Interviewer: The surface this antibody Fv covers runs from a helix across neighbouring strands to the C-terminal tail of its target, a DUF2642 domain-containing protein from Bacillaceae.

The target sequence is: MTPQFMAFIDPYVYQTLQTIKGREVVIETVRGNIQGIIQDVKPDHIVLKSSDTLFFVRIQQITWIMPK

The starting Fv is: VH: EVQLLESGGGLVQPGGSLRLSCAASGFTFSRSFMSWVRQAPGKGLEWVSSILSSGSSTYYADSVKGRFTISRDNSKNTLYLQMNSLRAEDTAVYYCARISPLIVRSRNYEPVWGQGTTVTVSS VL: QAVLTQPASLSASPGASASLTCTLRSGLRLGYYQFYWYQQKPGSPPQYLLRYLSDSNKQQGSGVPSRFSGSKDASANAGILLISGLQSEDEADYYCMILHSLRLVFGGGTKLTVL

How do they meet?

Designer: Every structure and outcome here is a prediction, with no affinity measurements behind it. H: and L: mark the heavy and light chains, target residues have no prefix, and numbering is sequential along each chain. CDR-H3 lies between the helix, around Tyr12 to Ile20, and the strand carrying Trp64, Ile65 and Met66. The light chain meets the helix, Arg23, Val26 and the tail.

Interviewer: With that as the baseline, what does H:R107P do?

Designer: H:Arg107, in CDR-H3, rests against Tyr12. The change is expected to make little difference, so the baseline stays. Proline makes no lasting target contact, which suggests this packing is dispensable.

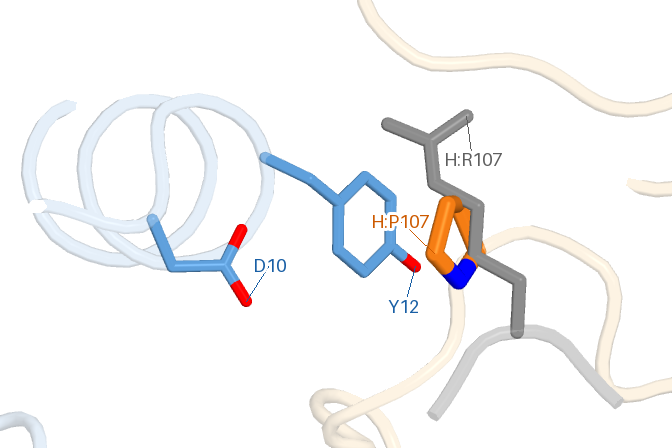
H:R107P near Asp10 and Tyr12, with the old side chain gray, the new one orange and target residues blue. In every panel, a dashed line is a polar contact in that particular model; a bond that most other predictions lack is treated as absent in the text.

Interviewer: What about H:L102F + H:V104A + L:Y32E?

Designer: In CDR-H3, H:Leu102 touches Thr16 and Ile20 and pairs backbones with Ile65, while H:Val104 meets Val13, Ile62 and Ile65. In CDR-L1, L:Tyr32 lies against Ile20 and Arg23 and hydrogen-bonds to Arg23 and the Lys21 backbone. The predicted effect is neutral, and the mutant is not kept. H:Phe102 adds Pro67 but loses the backbone bond, H:Ala104 retains only Ile62, and L:Glu32 forms a salt bridge with Arg23. Gains and losses may cancel.

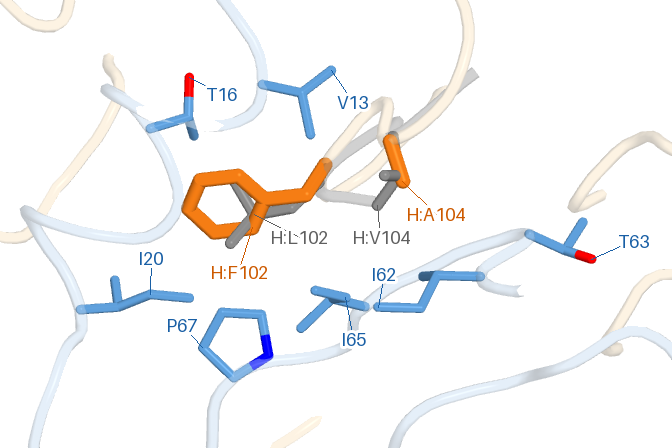
H:L102F + H:V104A among Val13, Thr16, Ile20, Ile62, Ile65 and Pro67.

Interviewer: How does L:G31D + L:N57D + L:L102F fare?

Designer: L:Gly31 grazes Thr19, L:Asn57 in CDR-L2 hydrogen-bonds to Thr16, and L:Leu102 in CDR-L3 nestles against Val26, Met66 and Lys68. Together the changes are expected to hurt badly. No reliable bound structure emerges. New carboxylates beside the helix may be costly to desolvate, but no single change can be blamed.

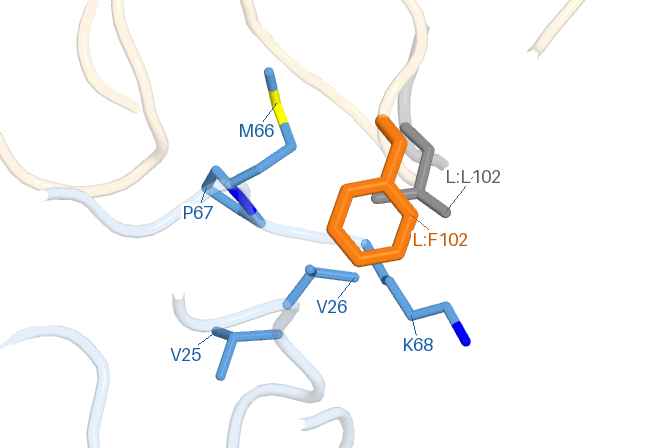
L:L102F, overlaid on the baseline pose, beside Val26, Met66 and Lys68.

Interviewer: And H:V104A alone, removing the valine that meets Val13, Ile62 and Ile65?

Designer: That is expected to help, and it becomes the baseline. Alanine only brushes Asp10, Tyr12, Val13, Thr63 and Trp64, while H:Ser53 in CDR-H2 gains a backbone hydrogen bond to Glu28 and a bond to Trp64. A smaller side chain probably lets the heavy-chain loops settle more comfortably, even though it packs less itself.

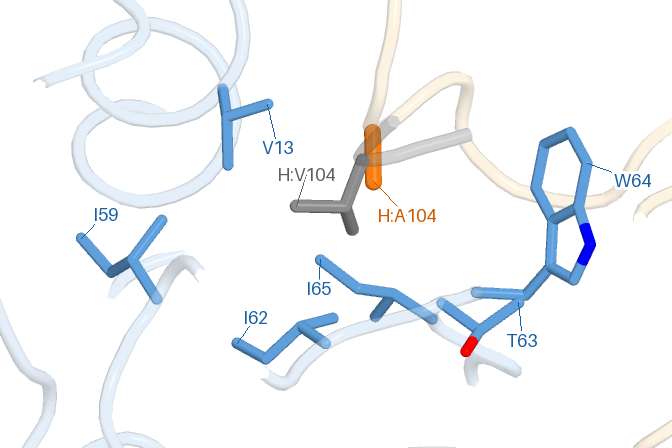
H:V104A with Val13, Ile62, Thr63, Trp64 and Ile65.

Interviewer: What happens with H:I103Y + H:R105W + H:R107K, all in CDR-H3?

Designer: H:Ile103 and H:Arg107 lean on Tyr12, and H:Arg105 now skims Asp10, Val13 and Thr63. This combination is expected to hurt. H:Tyr103 shifts to Ile62, Trp64 and Ile65; H:Trp105 meets Ile59, Ile62 and Thr63, bonding to the Thr63 backbone; H:Lys107 hardly reaches Tyr12. The bulky rings may draw the loop away from the helix.

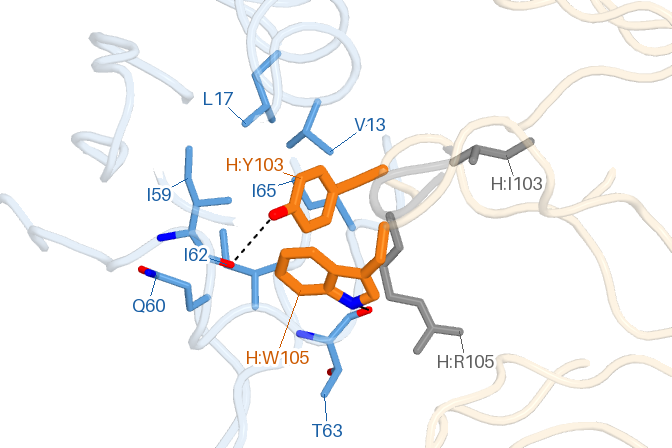
H:R105W + H:I103Y among Val13, Ile59, Ile62, Thr63 and Ile65.

Interviewer: And H:L102E + H:S106I + L:L102Q?

Designer: H:Leu102 now contacts Ile20, Ile65 and Pro67, and H:Ser106 grazes Tyr12. L:Leu102 covers Val26, Met66 and Lys68 and pairs backbones with Pro67. The set is expected to hurt severely, and the complex cannot be modelled with confidence. Polar replacements for both leucines plausibly suit these hydrophobic patches poorly.

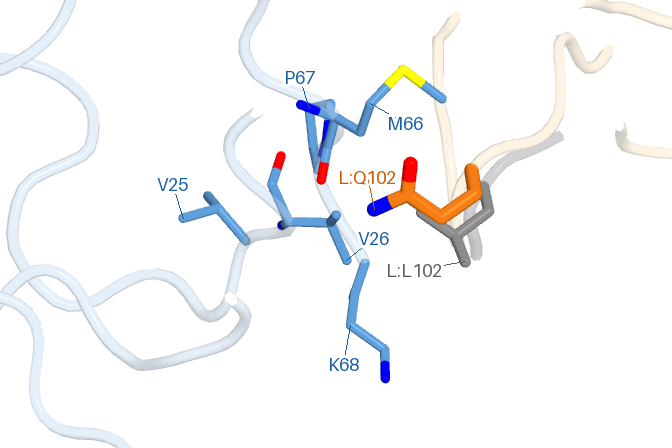
L:L102Q, placed on the baseline pose, near Val26, Met66, Pro67 and Lys68.

Interviewer: L:Tyr32 spans Ile20, Lys21 and Arg23. What does L:Y32E do by itself?

Designer: It is expected to hurt. Glutamate lies along Arg23 and forms a salt bridge with it, but the Ile20 contact and the old hydrogen bonds go. An exposed charge pair apparently cannot repay those losses.

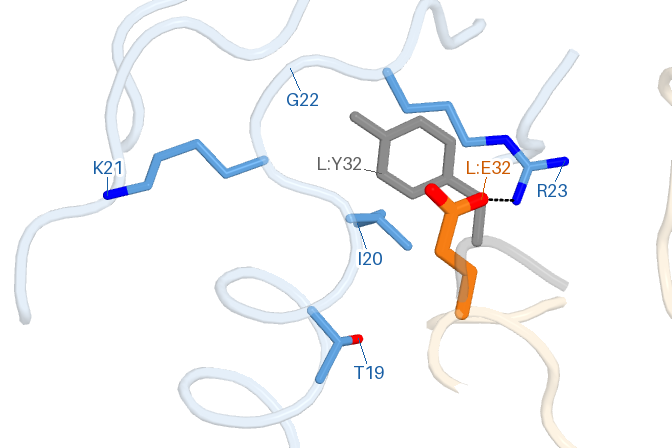
L:Y32E beside Ile20, Lys21 and Arg23.

Interviewer: And L:Y32M, replacing the same tyrosine?

Designer: No real difference is expected, so tyrosine stays. Methionine keeps the packing with Ile20 and Arg23 and the backbone bond to Arg23, though not the bond to Lys21. An aromatic ring seems unnecessary here.

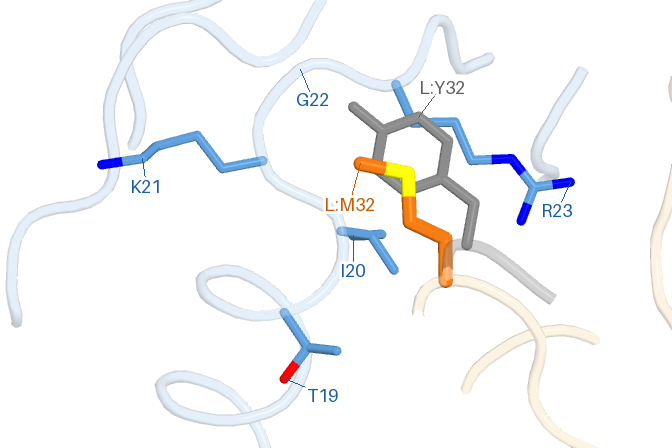
L:Y32M beside Ile20, Lys21 and Arg23.

Interviewer: In CDR-L2, L:Leu53 sits against Thr19. What about L:L53P?

Designer: Proline is expected to hurt. It makes only glancing contact with Tyr12, and the hydrogen bonds from L:Tyr32 to Lys21 and from L:Asn57 to Thr16 disappear. Its constrained backbone may disturb how the light chain lies along the helix.

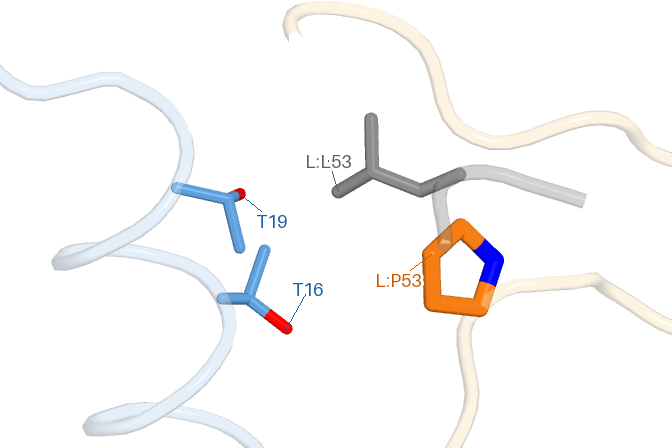
L:L53P with Thr16 and Thr19.

Interviewer: How about H:A104K + L:G31M + L:Y32F?

Designer: H:Ala104 lightly touches the area around Val13 and Thr63, L:Gly31 grazes Thr19, and L:Tyr32 holds Ile20, Lys21 and Arg23. These changes are expected to hurt. Lysine and methionine gain no firm contact, while phenylalanine spreads from Ile20 to Arg23 without the Lys21 hydrogen bond. Lysine may be awkward where alanine outperforms valine, though its effect is not isolated.

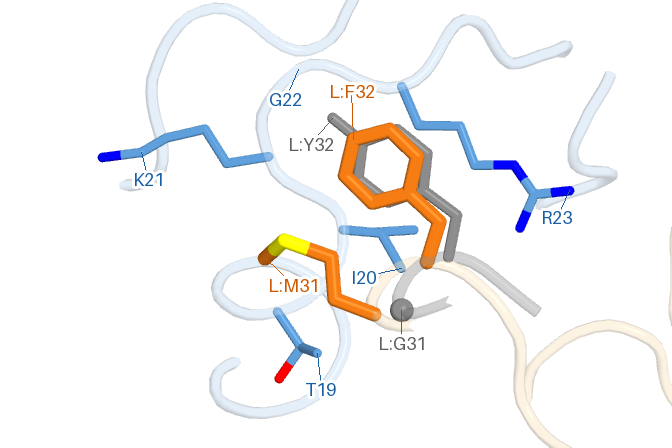
L:Y32F + L:G31M along target residues Thr19 to Arg23.

Interviewer: What is predicted for H:F33E + H:S100G + H:I103L?

Designer: H:Phe33 in CDR-H1 covers Trp64 and Met66, H:Ser100 also meets Trp64, and H:Ile103 touches Tyr12. The combination is expected to hurt greatly, leaving no trustworthy pose to inspect. A charge facing Trp64 and Met66 is a plausible cause, and glycine might also loosen CDR-H3.

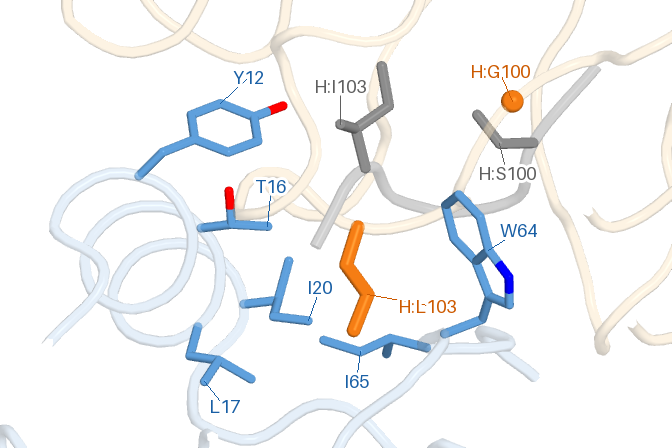
H:I103L + H:S100G, overlaid on the baseline pose, near Tyr12, Thr16, Trp64 and Ile65.

Interviewer: L:Leu102 covers Val26, Met66 and Lys68. What does L:L102F do alone?

Designer: It is expected neither to help nor to hurt, and leucine stays. The ring trades Met66 for Val25, Gln35 and Pro67, preserving the backbone bond to Pro67. The site seems to have room for it, so phenylalanine alone is unlikely to explain the earlier result with the aspartates.

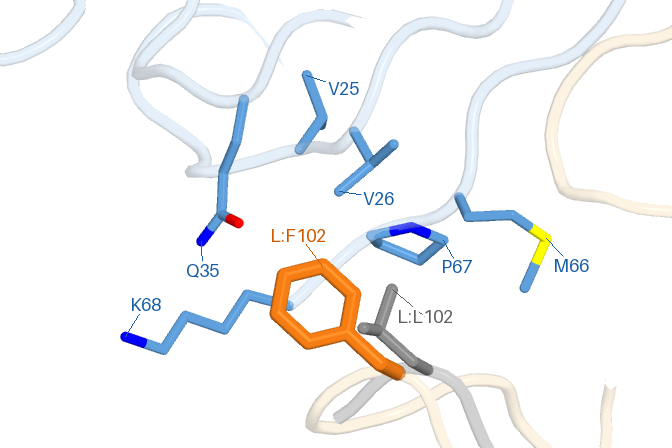
L:L102F among Val25, Val26, Gln35, Met66, Pro67 and Lys68.

Interviewer: And L:Y33W, where the CDR-L1 tyrosine rests on Arg23?

Designer: The larger ring is expected to hurt. It still rests on Arg23, so the local contacts do not explain the result. Elsewhere, H:Ile103 gains Thr16, but H:Leu52 loses Glu28, H:Ser53 loses Trp64 and L:Arg51 loses Tyr12, suggesting a shifted fit.

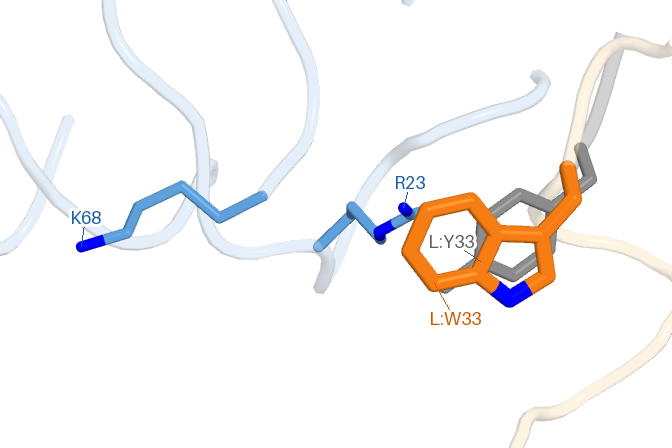
L:Y33W with Arg23 and Lys68.

Interviewer: Where does H:S53T + H:I103N + H:R105G land?

Designer: H:Ser53 hydrogen-bonds to Glu28 and Trp64, H:Ile103 lies on Tyr12, and H:Arg105 skims Asp10, Val13 and Thr63. Replacing them is expected to hurt a great deal. The binding geometry is too uncertain to read, but a more polar, more flexible CDR-H3 may fit this hydrophobic surface poorly.

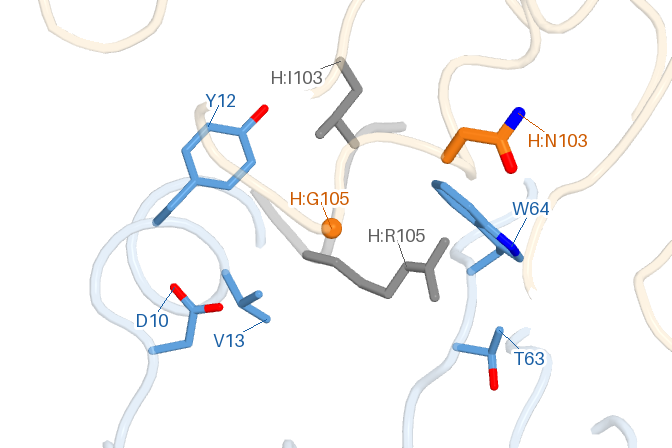
H:R105G + H:I103N, placed on the baseline pose, near Asp10, Tyr12, Val13, Thr63 and Trp64.

Interviewer: What about H:S56D + L:Y32Q + L:S101D?

Designer: The serines are peripheral, H:Ser56 brushing Asn33 and L:Ser101 brushing Pro67 and Lys68, while L:Tyr32 engages Ile20, Lys21 and Arg23. This set is expected to help and joins H:V104A in the baseline. Glutamine keeps the Ile20 contact and the hydrogen bonds to Lys21 and Arg23. Unlike glutamate, its side chain can donate to a backbone carbonyl, which may matter. Neither aspartate makes firm contact. H:Ile103 gains Thr16 and H:Arg105 bonds to the Ile59 backbone, while H:Leu102 loses its packing with Ile65. The credit cannot be assigned to any one change.

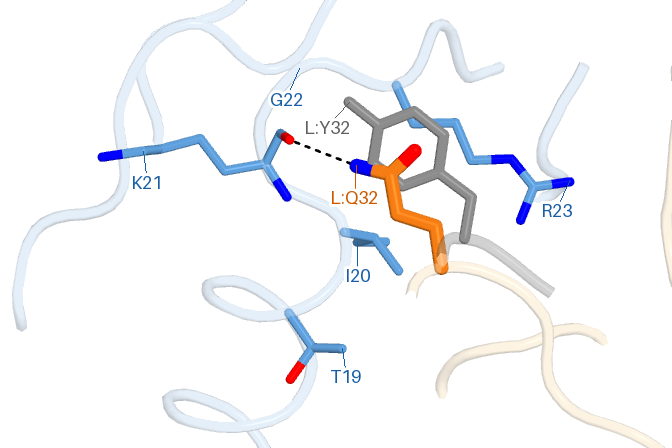
L:Y32Q beside Ile20, Lys21 and Arg23.

Interviewer: And L:L102M, at the leucine that covers Val26, Met66 and Lys68 and bonds to Pro67?

Designer: Methionine is expected to hurt. It covers the same residues, but the Pro67 backbone bond goes, as do CDR-H2 contacts with Glu28 and Trp64. Since phenylalanine is tolerated, the site may prefer a less flexible hydrophobic side chain.

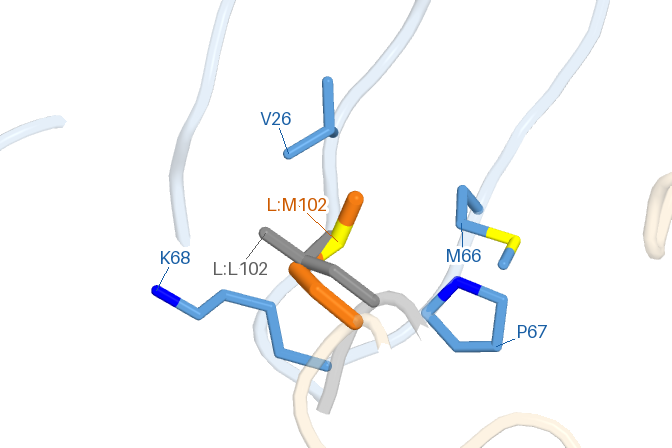
L:L102M with Val26, Met66, Pro67 and Lys68.

Interviewer: How does H:R107E + L:Q32R + L:H100L compare?

Designer: H:Arg107 rests on Tyr12, L:Gln32 engages Ile20, Lys21 and Arg23, and L:His100 grazes Arg23, Pro67 and Lys68. These changes are expected to hurt sharply, with no dependable placement on the target. Repulsion is one possibility, since glutamate would sit near Asp10 and arginine near Arg23.

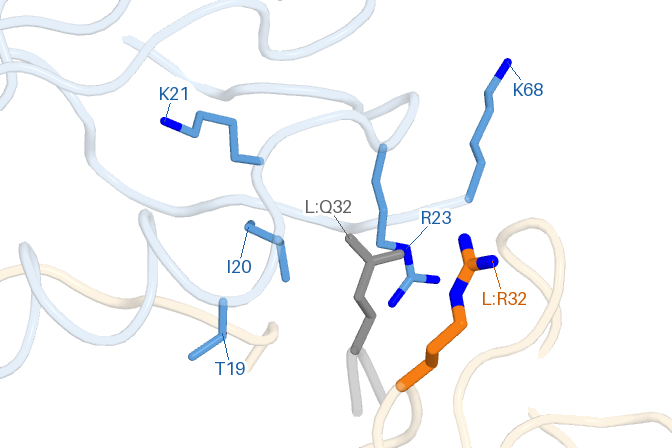
L:Q32R, overlaid on the baseline pose, near Ile20, Lys21, Arg23 and Lys68.

Interviewer: L:Leu53 now touches both Thr16 and Thr19. What does L:L53Y do?

Designer: Tyrosine is expected to help, and it is carried forward. It keeps those contacts and adds a hydrogen bond to Thr19, probably suiting threonines, which offer both methyl and hydroxyl groups. The heavy chain adjusts too, which may contribute: H:Arg31 forms a salt bridge with Glu28, H:Leu52 moves from Glu28 to Val26, and H:Ser53 loses its backbone bond to Glu28 and its bond to Trp64.

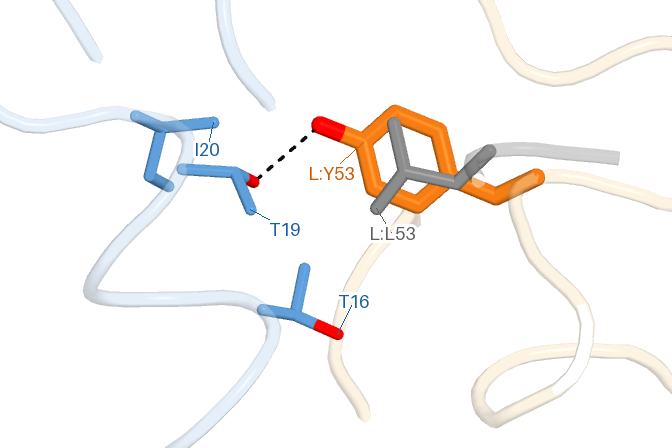
L:L53Y with Thr16, Thr19 and Ile20.

Interviewer: Which design comes out best overall?

Designer: The one carrying H:S56D + H:V104A + L:Y32Q + L:L53Y + L:S101D. It is predicted to bind far better than the start, with moderate confidence in the modelled interface.

Its sequence is: VH: EVQLLESGGGLVQPGGSLRLSCAASGFTFSRSFMSWVRQAPGKGLEWVSSILSSGDSTYYADSVKGRFTISRDNSKNTLYLQMNSLRAEDTAVYYCARISPLIARSRNYEPVWGQGTTVTVSS VL: QAVLTQPASLSASPGASASLTCTLRSGLRLGQYQFYWYQQKPGSPPQYLLRYYSDSNKQQGSGVPSRFSGSKDASANAGILLISGLQSEDEADYYCMILHDLRLVFGGGTKLTVL

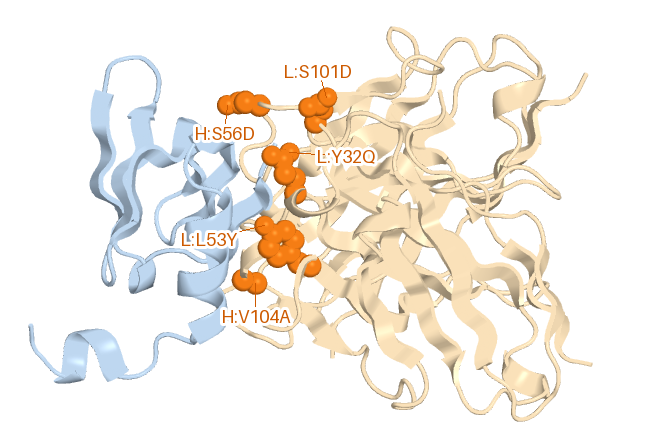
The whole final complex, with the target pale blue, the binder pale orange and side chains that differ from the start as orange spheres.

Interviewer: So what does this target want from a binder?

Designer: The predictions favor a hydrophobic centre. H:Phe33 and H:Pro101 cover Trp64 and Met66, while H:Leu102 and H:Ile103 touch the helix and pair with the Ile65 backbone. Next to them, a small side chain, H:Ala104, does best. L:Leu102 covers Val26 and Met66, at a site that accepts phenylalanine better than methionine.

Along the helix, they favor uncharged side chains that can both pack and hydrogen-bond: L:Tyr53 at Thr19, L:Asn57 at Thr16, and L:Gln32 near Ile20 and Arg23, although glutamine is supported only in combination.

They disfavor L:Glu32, L:Trp33 and L:Pro53. More tentatively, since the evidence comes from combined changes, they argue against polar replacements in the hydrophobic centre, crowding CDR-H3 with H:Tyr103 and H:Trp105, and placing like charges opposite Asp10 or Arg23.